Student: The binder, an antibody Fv, covers a mostly helical patch and adjoining loops on a DUF5753 domain-containing protein from Lentzea.

The target sequence is MNVVHGLLQAPDYIPYVVHASSKLSADERPTVISNRIARQMTVLDGYRTVTIYMHEQALRLPVGSPEIMAEQYHHLLRLSVRPYLTIRVVPTAFGPHAGLAGDFDLLKFKKIPPIVYVESEGANVFLEDQPSVGLYDTALMSLGRAALDEAQTRKLITDIIGEEFQHGQVAEE

The starting binder, numbered sequentially along each chain, is VH: EVQLLESGGGLVQPGGSLRLSCAASGFTVSYYHMNWVRQAPGKGLEWVSSIEDIRGLTYYADSLKGRFTISRDNSKNTLYLQMNSLRAEDTAVYYCARIRYSALDIWGQGTLVTVSS VL: QSVLTQPPSASGTPGQRVTISCTGTSSLIDGGNLVSWYQQLPGTAPKLLIYGNNIRPSGVPNRFSGSKSGTSASLAISGLRSEDFADYYCGTEDFSLDRIVFGGGTRLEIK

The predicted pose of the binder on its target:
Amino acid sequence: MNVVHGLLQAPDYIPYVVHASSKLSADERPTVISNRIARQMTVLDGYRTVTIYMHEQALRLPVGSPEIMAEQYHHLLRLSVRPYLTIRVVPTAFGPHAGLAGDFDLLKFKKIPPIVYVESEGANVFLEDQPSVGLYDTALMSLGRAALDEAQTRKLITDIIGEEFQHGQVAEE
Amino acid sequence: EVQLLESGGGLVQPGGSLRLSCAASGFTVSYYHMNWVRQAPGKGLEWVSSIEDIRGLTYYADSLKGRFTISRDNSKNTLYLQMNSLRAEDTAVYYCARIRYSALDIWGQGTLVTVSS
Amino acid sequence: QSVLTQPPSASGTPGQRVTISCTGTSSLIDGGNLVSWYQQLPGTAPKLLIYGNNIRPSGVPNRFSGSKSGTSASLAISGLRSEDFADYYCGTEDFSLDRIVFGGGTRLEIK
Repeated sequence: MNVVHGLLQAPDYIPYVVHASSKLSADERPTVISNRIARQMTVLDGYRTVTIYMHEQALRLPVGSPEIMAEQYHHLLRLSVRPYLTIRVVPTAFGPHAGLAGDFDLLKFKKIPPIVYVESEGANVFLEDQPSVGLYDTALMSLGRAALDEAQTRKLITDIIGEEFQHGQVAEE
Repeated sequence: EVQLLESGGGLVQPGGSLRLSCAASGFTVSYYHMNWVRQAPGKGLEWVSSIEDIRGLTYYADSLKGRFTISRDNSKNTLYLQMNSLRAEDTAVYYCARIRYSALDIWGQGTLVTVSS
Repeated sequence: QSVLTQPPSASGTPGQRVTISCTGTSSLIDGGNLVSWYQQLPGTAPKLLIYGNNIRPSGVPNRFSGSKSGTSASLAISGLRSEDFADYYCGTEDFSLDRIVFGGGTRLEIK
């Protein structure tokens, strides 16, 4: 399921993603939600330079309600101007590319070795050995050719906001 | 139910200090950009300060020149505004408000600060 | 001086339509920032009326509508009612300067 990247999820969006997980009991969900938010605060601390590639499908898959998606889009716009964070969307029209082989992130830092982050349902794995990071660097070069730049990404998000609210109204919560 | 409740307002002499509190319920204050906005009697709305959700960075209106400090206590789910070197021009109702949709979606009812001799 | 300019007052009669303008700089309104509108009834806190230029939150009647064109935004109120007597503020979160900017406010009178 292509949802908004976990590091970019708004607080209102996270519960709907977590509640859709078939592996979690109702008792586990609050801890998973709070841990995801805490991880965002830890990774997006301003001391790291982070580049995140995200598929356009993640922006178009409805999660929760129109209000939940509206906050998610505005949250992305606010994050997109942070100097420590680069957000680049891979458009649906690009077609198949190396990044479709799996979900991963390469976290690049100014002062410490790169870390590959692999997110899966119920578990999160960090890969720090140099051969593993090198393989994902090649995939990220392919994504870099496919993805919109930062300005194009912000424009796409703004256009989606305009499209989503041309046809209707905010659903009652 | 999502609510914000300000307290700590009152009468203070020029040059004095006051700390405002804003208790949040129904949501976790550290998950959102939080703000103070003031309104002098008969006047419009004026943004005072913000605290960022992720890094906790703080931002202030230029006119305050370091006299005010926004902070939060996540264990108490409470936002604060420390006001020092108060002037008559600081007389206003002070609101706390939450950012959602790049707009202030939830406001408290405000607390009055009067700076007068 | 407010960076967002609103007329200080507006008026209308019950059943009519009124429009309140909000004008700013190109970087503030014509760029990537989004306009919100707030209603402040006498003696009460402001309440969010419109966000995202033209989106109504749940519970706001559809006779309130927002728009943005160039460096100007507008709030339109159709079918005016006596309870619409209030002060109306436009605002925006200025992402580039990490601030929130309000217009000076417009007092709407129902005659």

Tutor: Its heavy chain reaches the target's P11, D12, I37 and loop around L44. Both chains meet the helical stretch from E67 to V81 and the neighbouring R82. All structures and outcomes here are computed predictions, with no affinity measurements behind them.

Student: Imagine heavy-chain Y to R at position 31 and D to T at 53. How does affinity compare?

Tutor: Predicted affinity is far lower, with no reliable pose. Y31 lies against the target's P11 and I37, a nonpolar spot that may suit a ring better than a charge. D53 only grazes M41 and H75, but either mutation could be responsible.

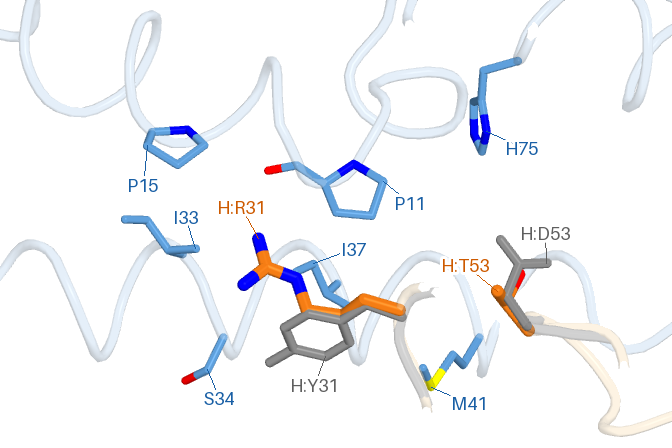
Heavy-chain Y to R at 31 and D to T at 53, overlaid on the earlier pose near P11, I37 and M41, with old side chains gray, new ones orange and target residues blue. The close-ups each come from a single predicted structure, whose polar contacts are dashed; a bond that most other predictions lack is treated as absent in the text.

Student: How do you rate light-chain L to N at 34 with Y to L at 51?

Tutor: Strongly negative, the prediction says, and the binder cannot be placed confidently. Both original residues rest on the target's H74, so smaller or more polar replacements may cover it poorly.

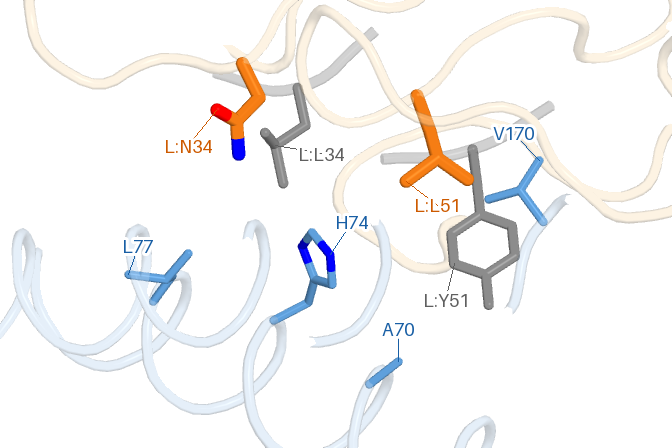
Light-chain L to N at 34 and Y to L at 51, near H74 and L77.

Student: Weaker or stronger with heavy-chain Y to M at 101 and S to R at 102?

Tutor: Much weaker, as modelled, again without a dependable pose. In this CDR-H3 loop, Y101 lies along the target's E67, A70 and E71, and S102 touches H74. Arginine may be too bulky there, or repelled by the target's R78.

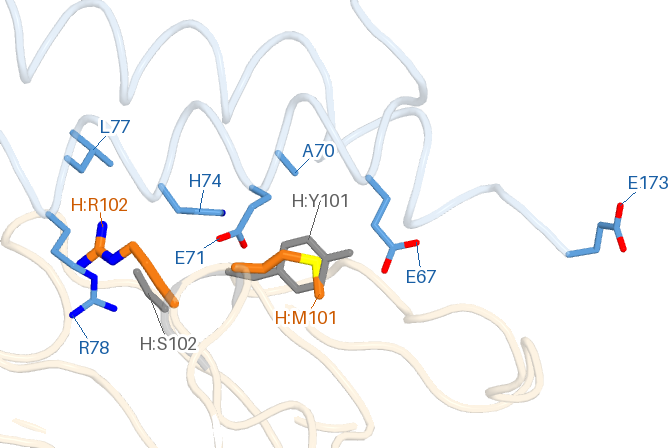
Heavy-chain Y to M at 101 and S to R at 102, near E71, H74 and R78.

Student: Is heavy-chain R to Q at 55, with light-chain F to L at 95, good or bad news?

Tutor: Good news for predicted binding, and this mutant becomes the current lead. R55 sits against the target's D45, G46 and Y84; glutamine keeps D45 and Y84 and hydrogen-bonds to the L44 backbone. Heavy-chain E52 gains a hydrogen bond to Y84. Leucine retains phenylalanine's contacts with L77, R78 and V81. The new bonds may help, though neither mutation is isolated.

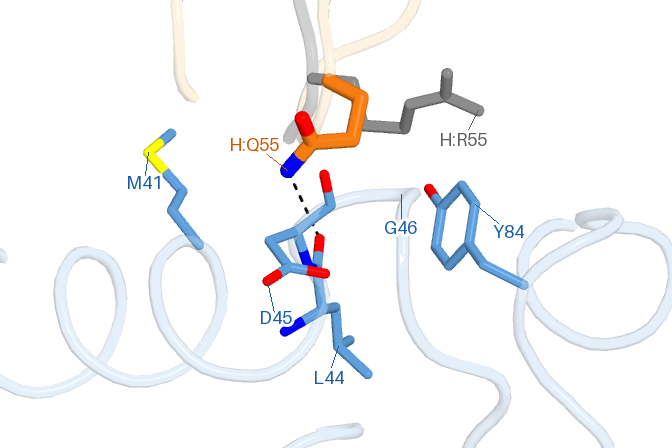
Heavy-chain R to Q at 55, near L44, D45 and Y84.

Student: Is binding impaired, preserved or enhanced by heavy-chain L to V at 57 and light-chain L to R at 95?

Tutor: Severely impaired, by prediction, with no trustworthy pose. L57 merely brushes the target's Y84. My suspicion falls on the arginine, which puts positive charge beside R78 and the nonpolar L77 and V81.

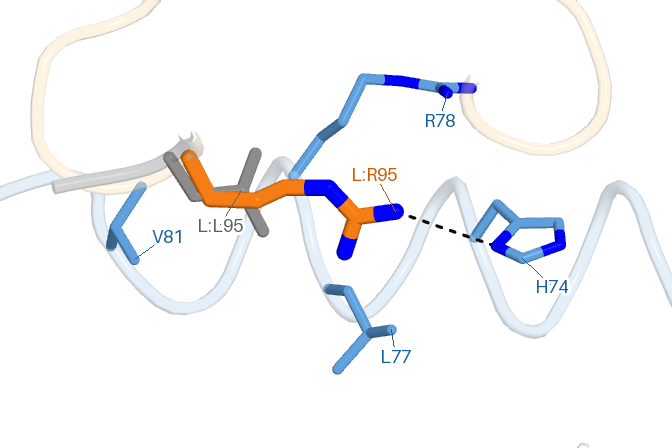
Light-chain L to R at 95, near L77, R78 and V81.

Student: What are heavy-chain Y to N at 101 and light-chain R to N at 56 likely to do?

Tutor: They are expected to diminish binding. N101 still hydrogen-bonds to the target's E71 and now touches H74, but loses E67 and A70, perhaps because it is too short. The light-chain mutation removes only glancing contacts with G168 and V170.

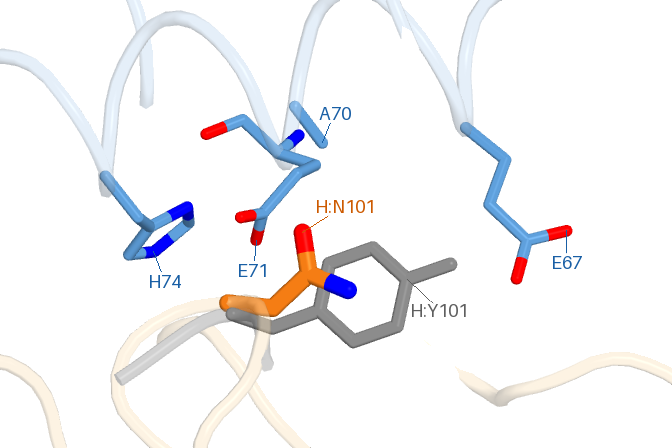
Heavy-chain Y to N at 101, near E67, A70 and E71.

Student: Suppose the current lead takes heavy-chain Y to F at 31 and E to K at 52. How does it compare?

Tutor: Its computed affinity is far lower, and its placement uncertain. Phenylalanine keeps the ring that meets the target's P11, I33 and I37. Lysine looks more disruptive, replacing an acid bonded to Y84 with a positive charge near R82.

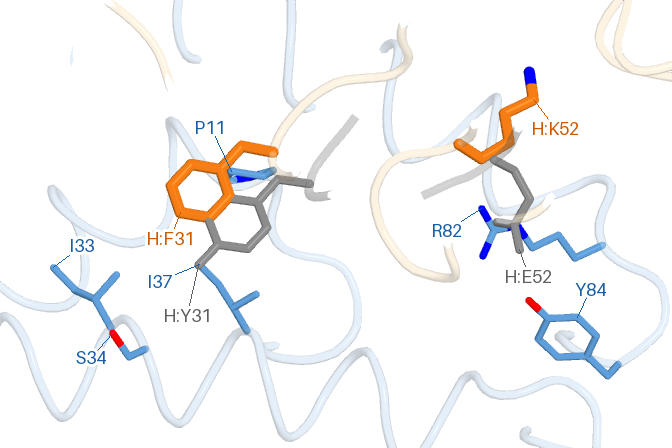
Heavy-chain Y to F at 31 and E to K at 52, near I37, R82 and Y84.

Student: Positive, negative or null: heavy-chain Y to M at 101 with light-chain E to D at 93?

Tutor: Null, the prediction suggests, so the current lead stays. Methionine still covers the target's E67, A70 and E71 without tyrosine's hydrogen bonds, and aspartate keeps the salt bridge to R78. That points toward arginine at heavy-chain 102 as the earlier problem, although the accompanying mutations differ.

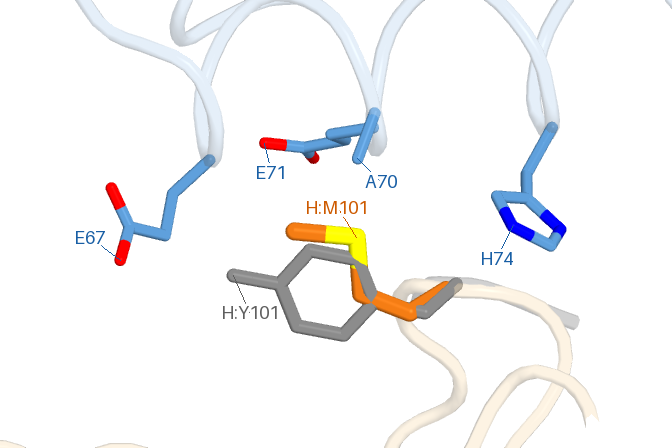
Heavy-chain Y to M at 101, near E67, A70 and E71.

Student: Stronger or weaker with light-chain Y to Q at 51 and S to W at 58?

Tutor: Predicted to be much weaker. Glutamine gives up the framework tyrosine's contact with the target's H74, and neither residue at 58 engages the target consistently. The previous mutant also loses that H74 contact without harm, so the contacts leave this drop largely unexplained.

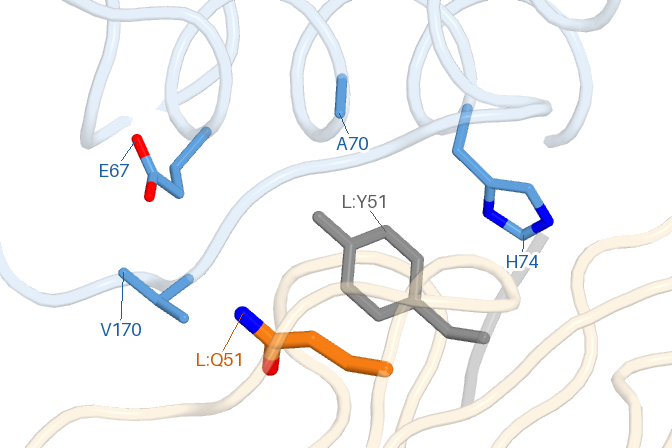
Light-chain Y to Q at 51, near A70 and H74.

Student: What's the news on heavy-chain Y to F at 101 with light-chain E to F at 93?

Tutor: Good: modelled binding improves, making this the current lead. F101 loses the hydrogen bond to the target's E67 but keeps the packing and the backbone bond to E71. F93 rests against R78 in place of a salt bridge, and heavy-chain S102 gains hydrogen bonds to H74 and R78. Aromatic rings often sit well on arginine, though the credit belongs to the pair.

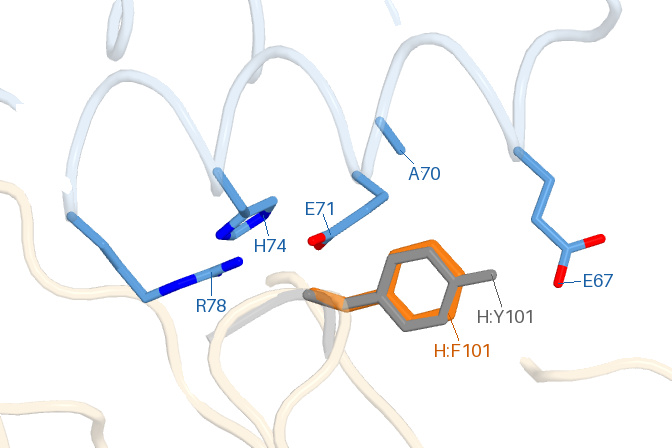
Heavy-chain Y to F at 101, near E67, A70 and E71.

Student: Does binding change with heavy-chain F to R at 101 and light-chain L to V at 95?

Tutor: Yes, it is predicted to be impaired. Despite the acids nearby, arginine leaves the target's E67 and A70, touching E71 and H74. The shorter valine meets L77 and V81 but loses R78. Either loss could matter.

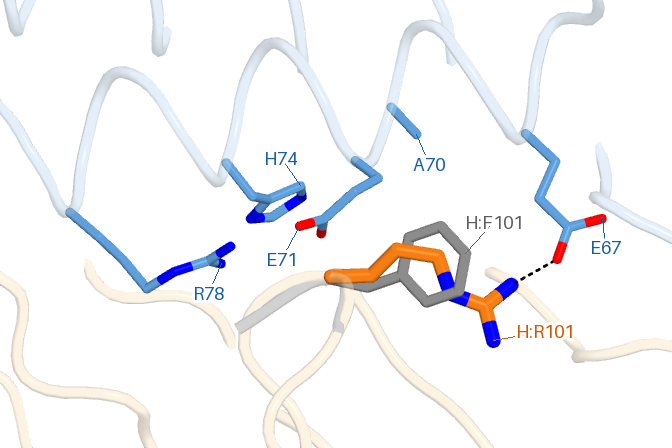
Heavy-chain F to R at 101, near E67, E71 and H74.

Student: What's the likely effect of heavy-chain D to H at 53 and light-chain I to N at 29?

Tutor: Enhanced binding is expected, and this becomes the current lead. Histidine drops the salt bridge D53 has by now formed with the target's R82, and only skims P11, M41 and H75. Heavy-chain Q55 gains hydrogen bonds to R82 and Y84, while E52 loses its bond to Y84. Position 29 has no lasting target contact either way, so any benefit may be indirect.

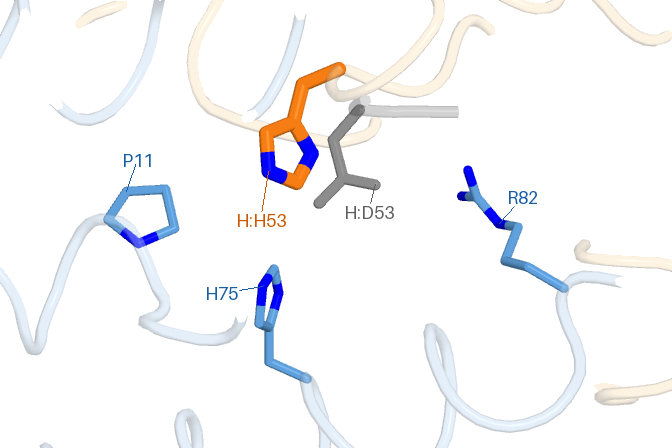
Heavy-chain D to H at 53, near P11, H75 and R82.

Student: Picture heavy-chain H to E at 53 and F to K at 101. Where does affinity go?

Tutor: Lower, in the prediction. E53 forms salt bridges with the target's R78 and R82, and K101 with E67 and E172, but heavy-chain Q55 loses its bonds to R82 and Y84. The new charge pairs may not repay the cost of shedding water.

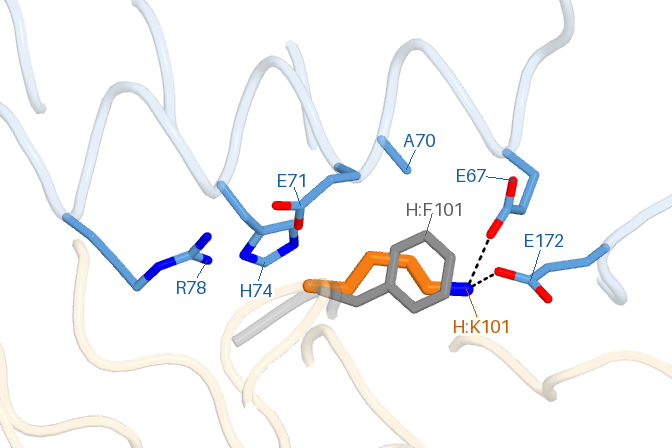
Heavy-chain F to K at 101, near E67, E71 and E172.

Student: How would you rate heavy-chain Y to T at 32 with light-chain G to L at 52?

Tutor: Strongly negative for predicted affinity. Threonine loses tyrosine's hydrogen bond to the target's D12. Leucine adds contacts with A70 and F165, but the binder shifts, losing heavy-chain bonds from F101 to H74 and S102 to R78. The added bulk may push it aside.

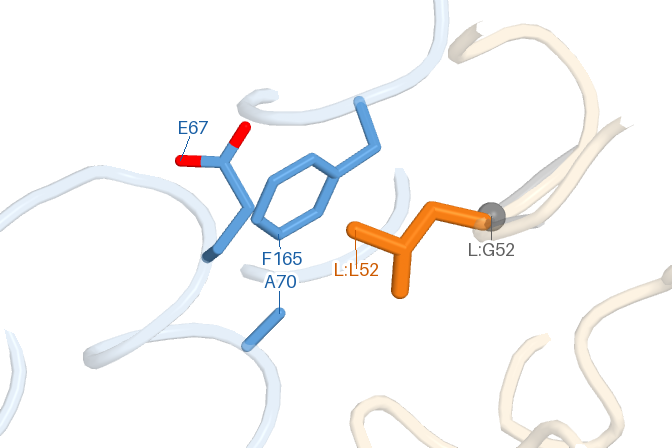
Light-chain G to L at 52, near A70 and F165, with the old binder overlaid on the new pose.

Student: Which design is best overall?

Tutor: The current lead, predicted to bind far better than the start. It carries heavy-chain H53, Q55 and F101 and light-chain N29, F93 and L95.

Its sequence is VH: EVQLLESGGGLVQPGGSLRLSCAASGFTVSYYHMNWVRQAPGKGLEWVSSIEHIQGLTYYADSLKGRFTISRDNSKNTLYLQMNSLRAEDTAVYYCARIRFSALDIWGQGTLVTVSS VL: QSVLTQPPSASGTPGQRVTISCTGTSSLNDGGNLVSWYQQLPGTAPKLLIYGNNIRPSGVPNRFSGSKSGTSASLAISGLRSEDFADYYCGTFDLSLDRIVFGGGTRLEIK

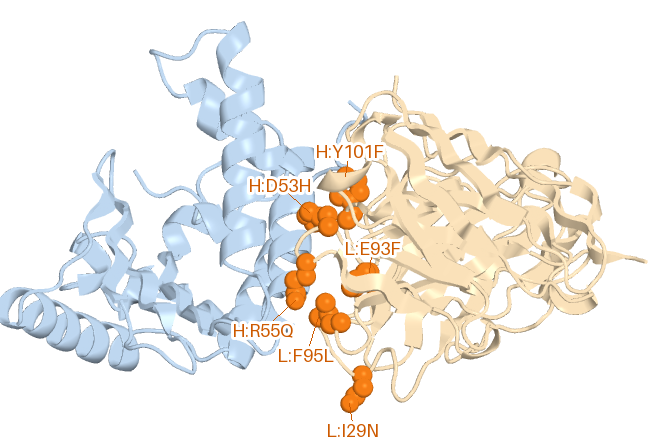
The final complex, target pale blue and binder pale orange, with mutated side chains as orange spheres.

Student: So what does this target want?

Tutor: With mutations judged only in pairs, the predictions favor nonpolar cover along the central helix: phenylalanine at heavy-chain 101 over E67, A70 and E71, phenylalanine at light-chain 93 on R78, and leucines at light-chain 34 and 95 against H74 and L77 to V81. Small, polar heavy-chain S102 bonds to H74 and R78.

Around that core, they favor heavy-chain Y31 on P11 and I37, Y32 and R100 bonding to D12, and neutral Q55 by Y84, with heavy-chain E52 and light-chain D98 pairing with R82. They also favor keeping light-chain Y51 and G52. They disfavor positive charges near R78 and R82, and short polar or charged side chains at heavy-chain 101, even when salt bridges form.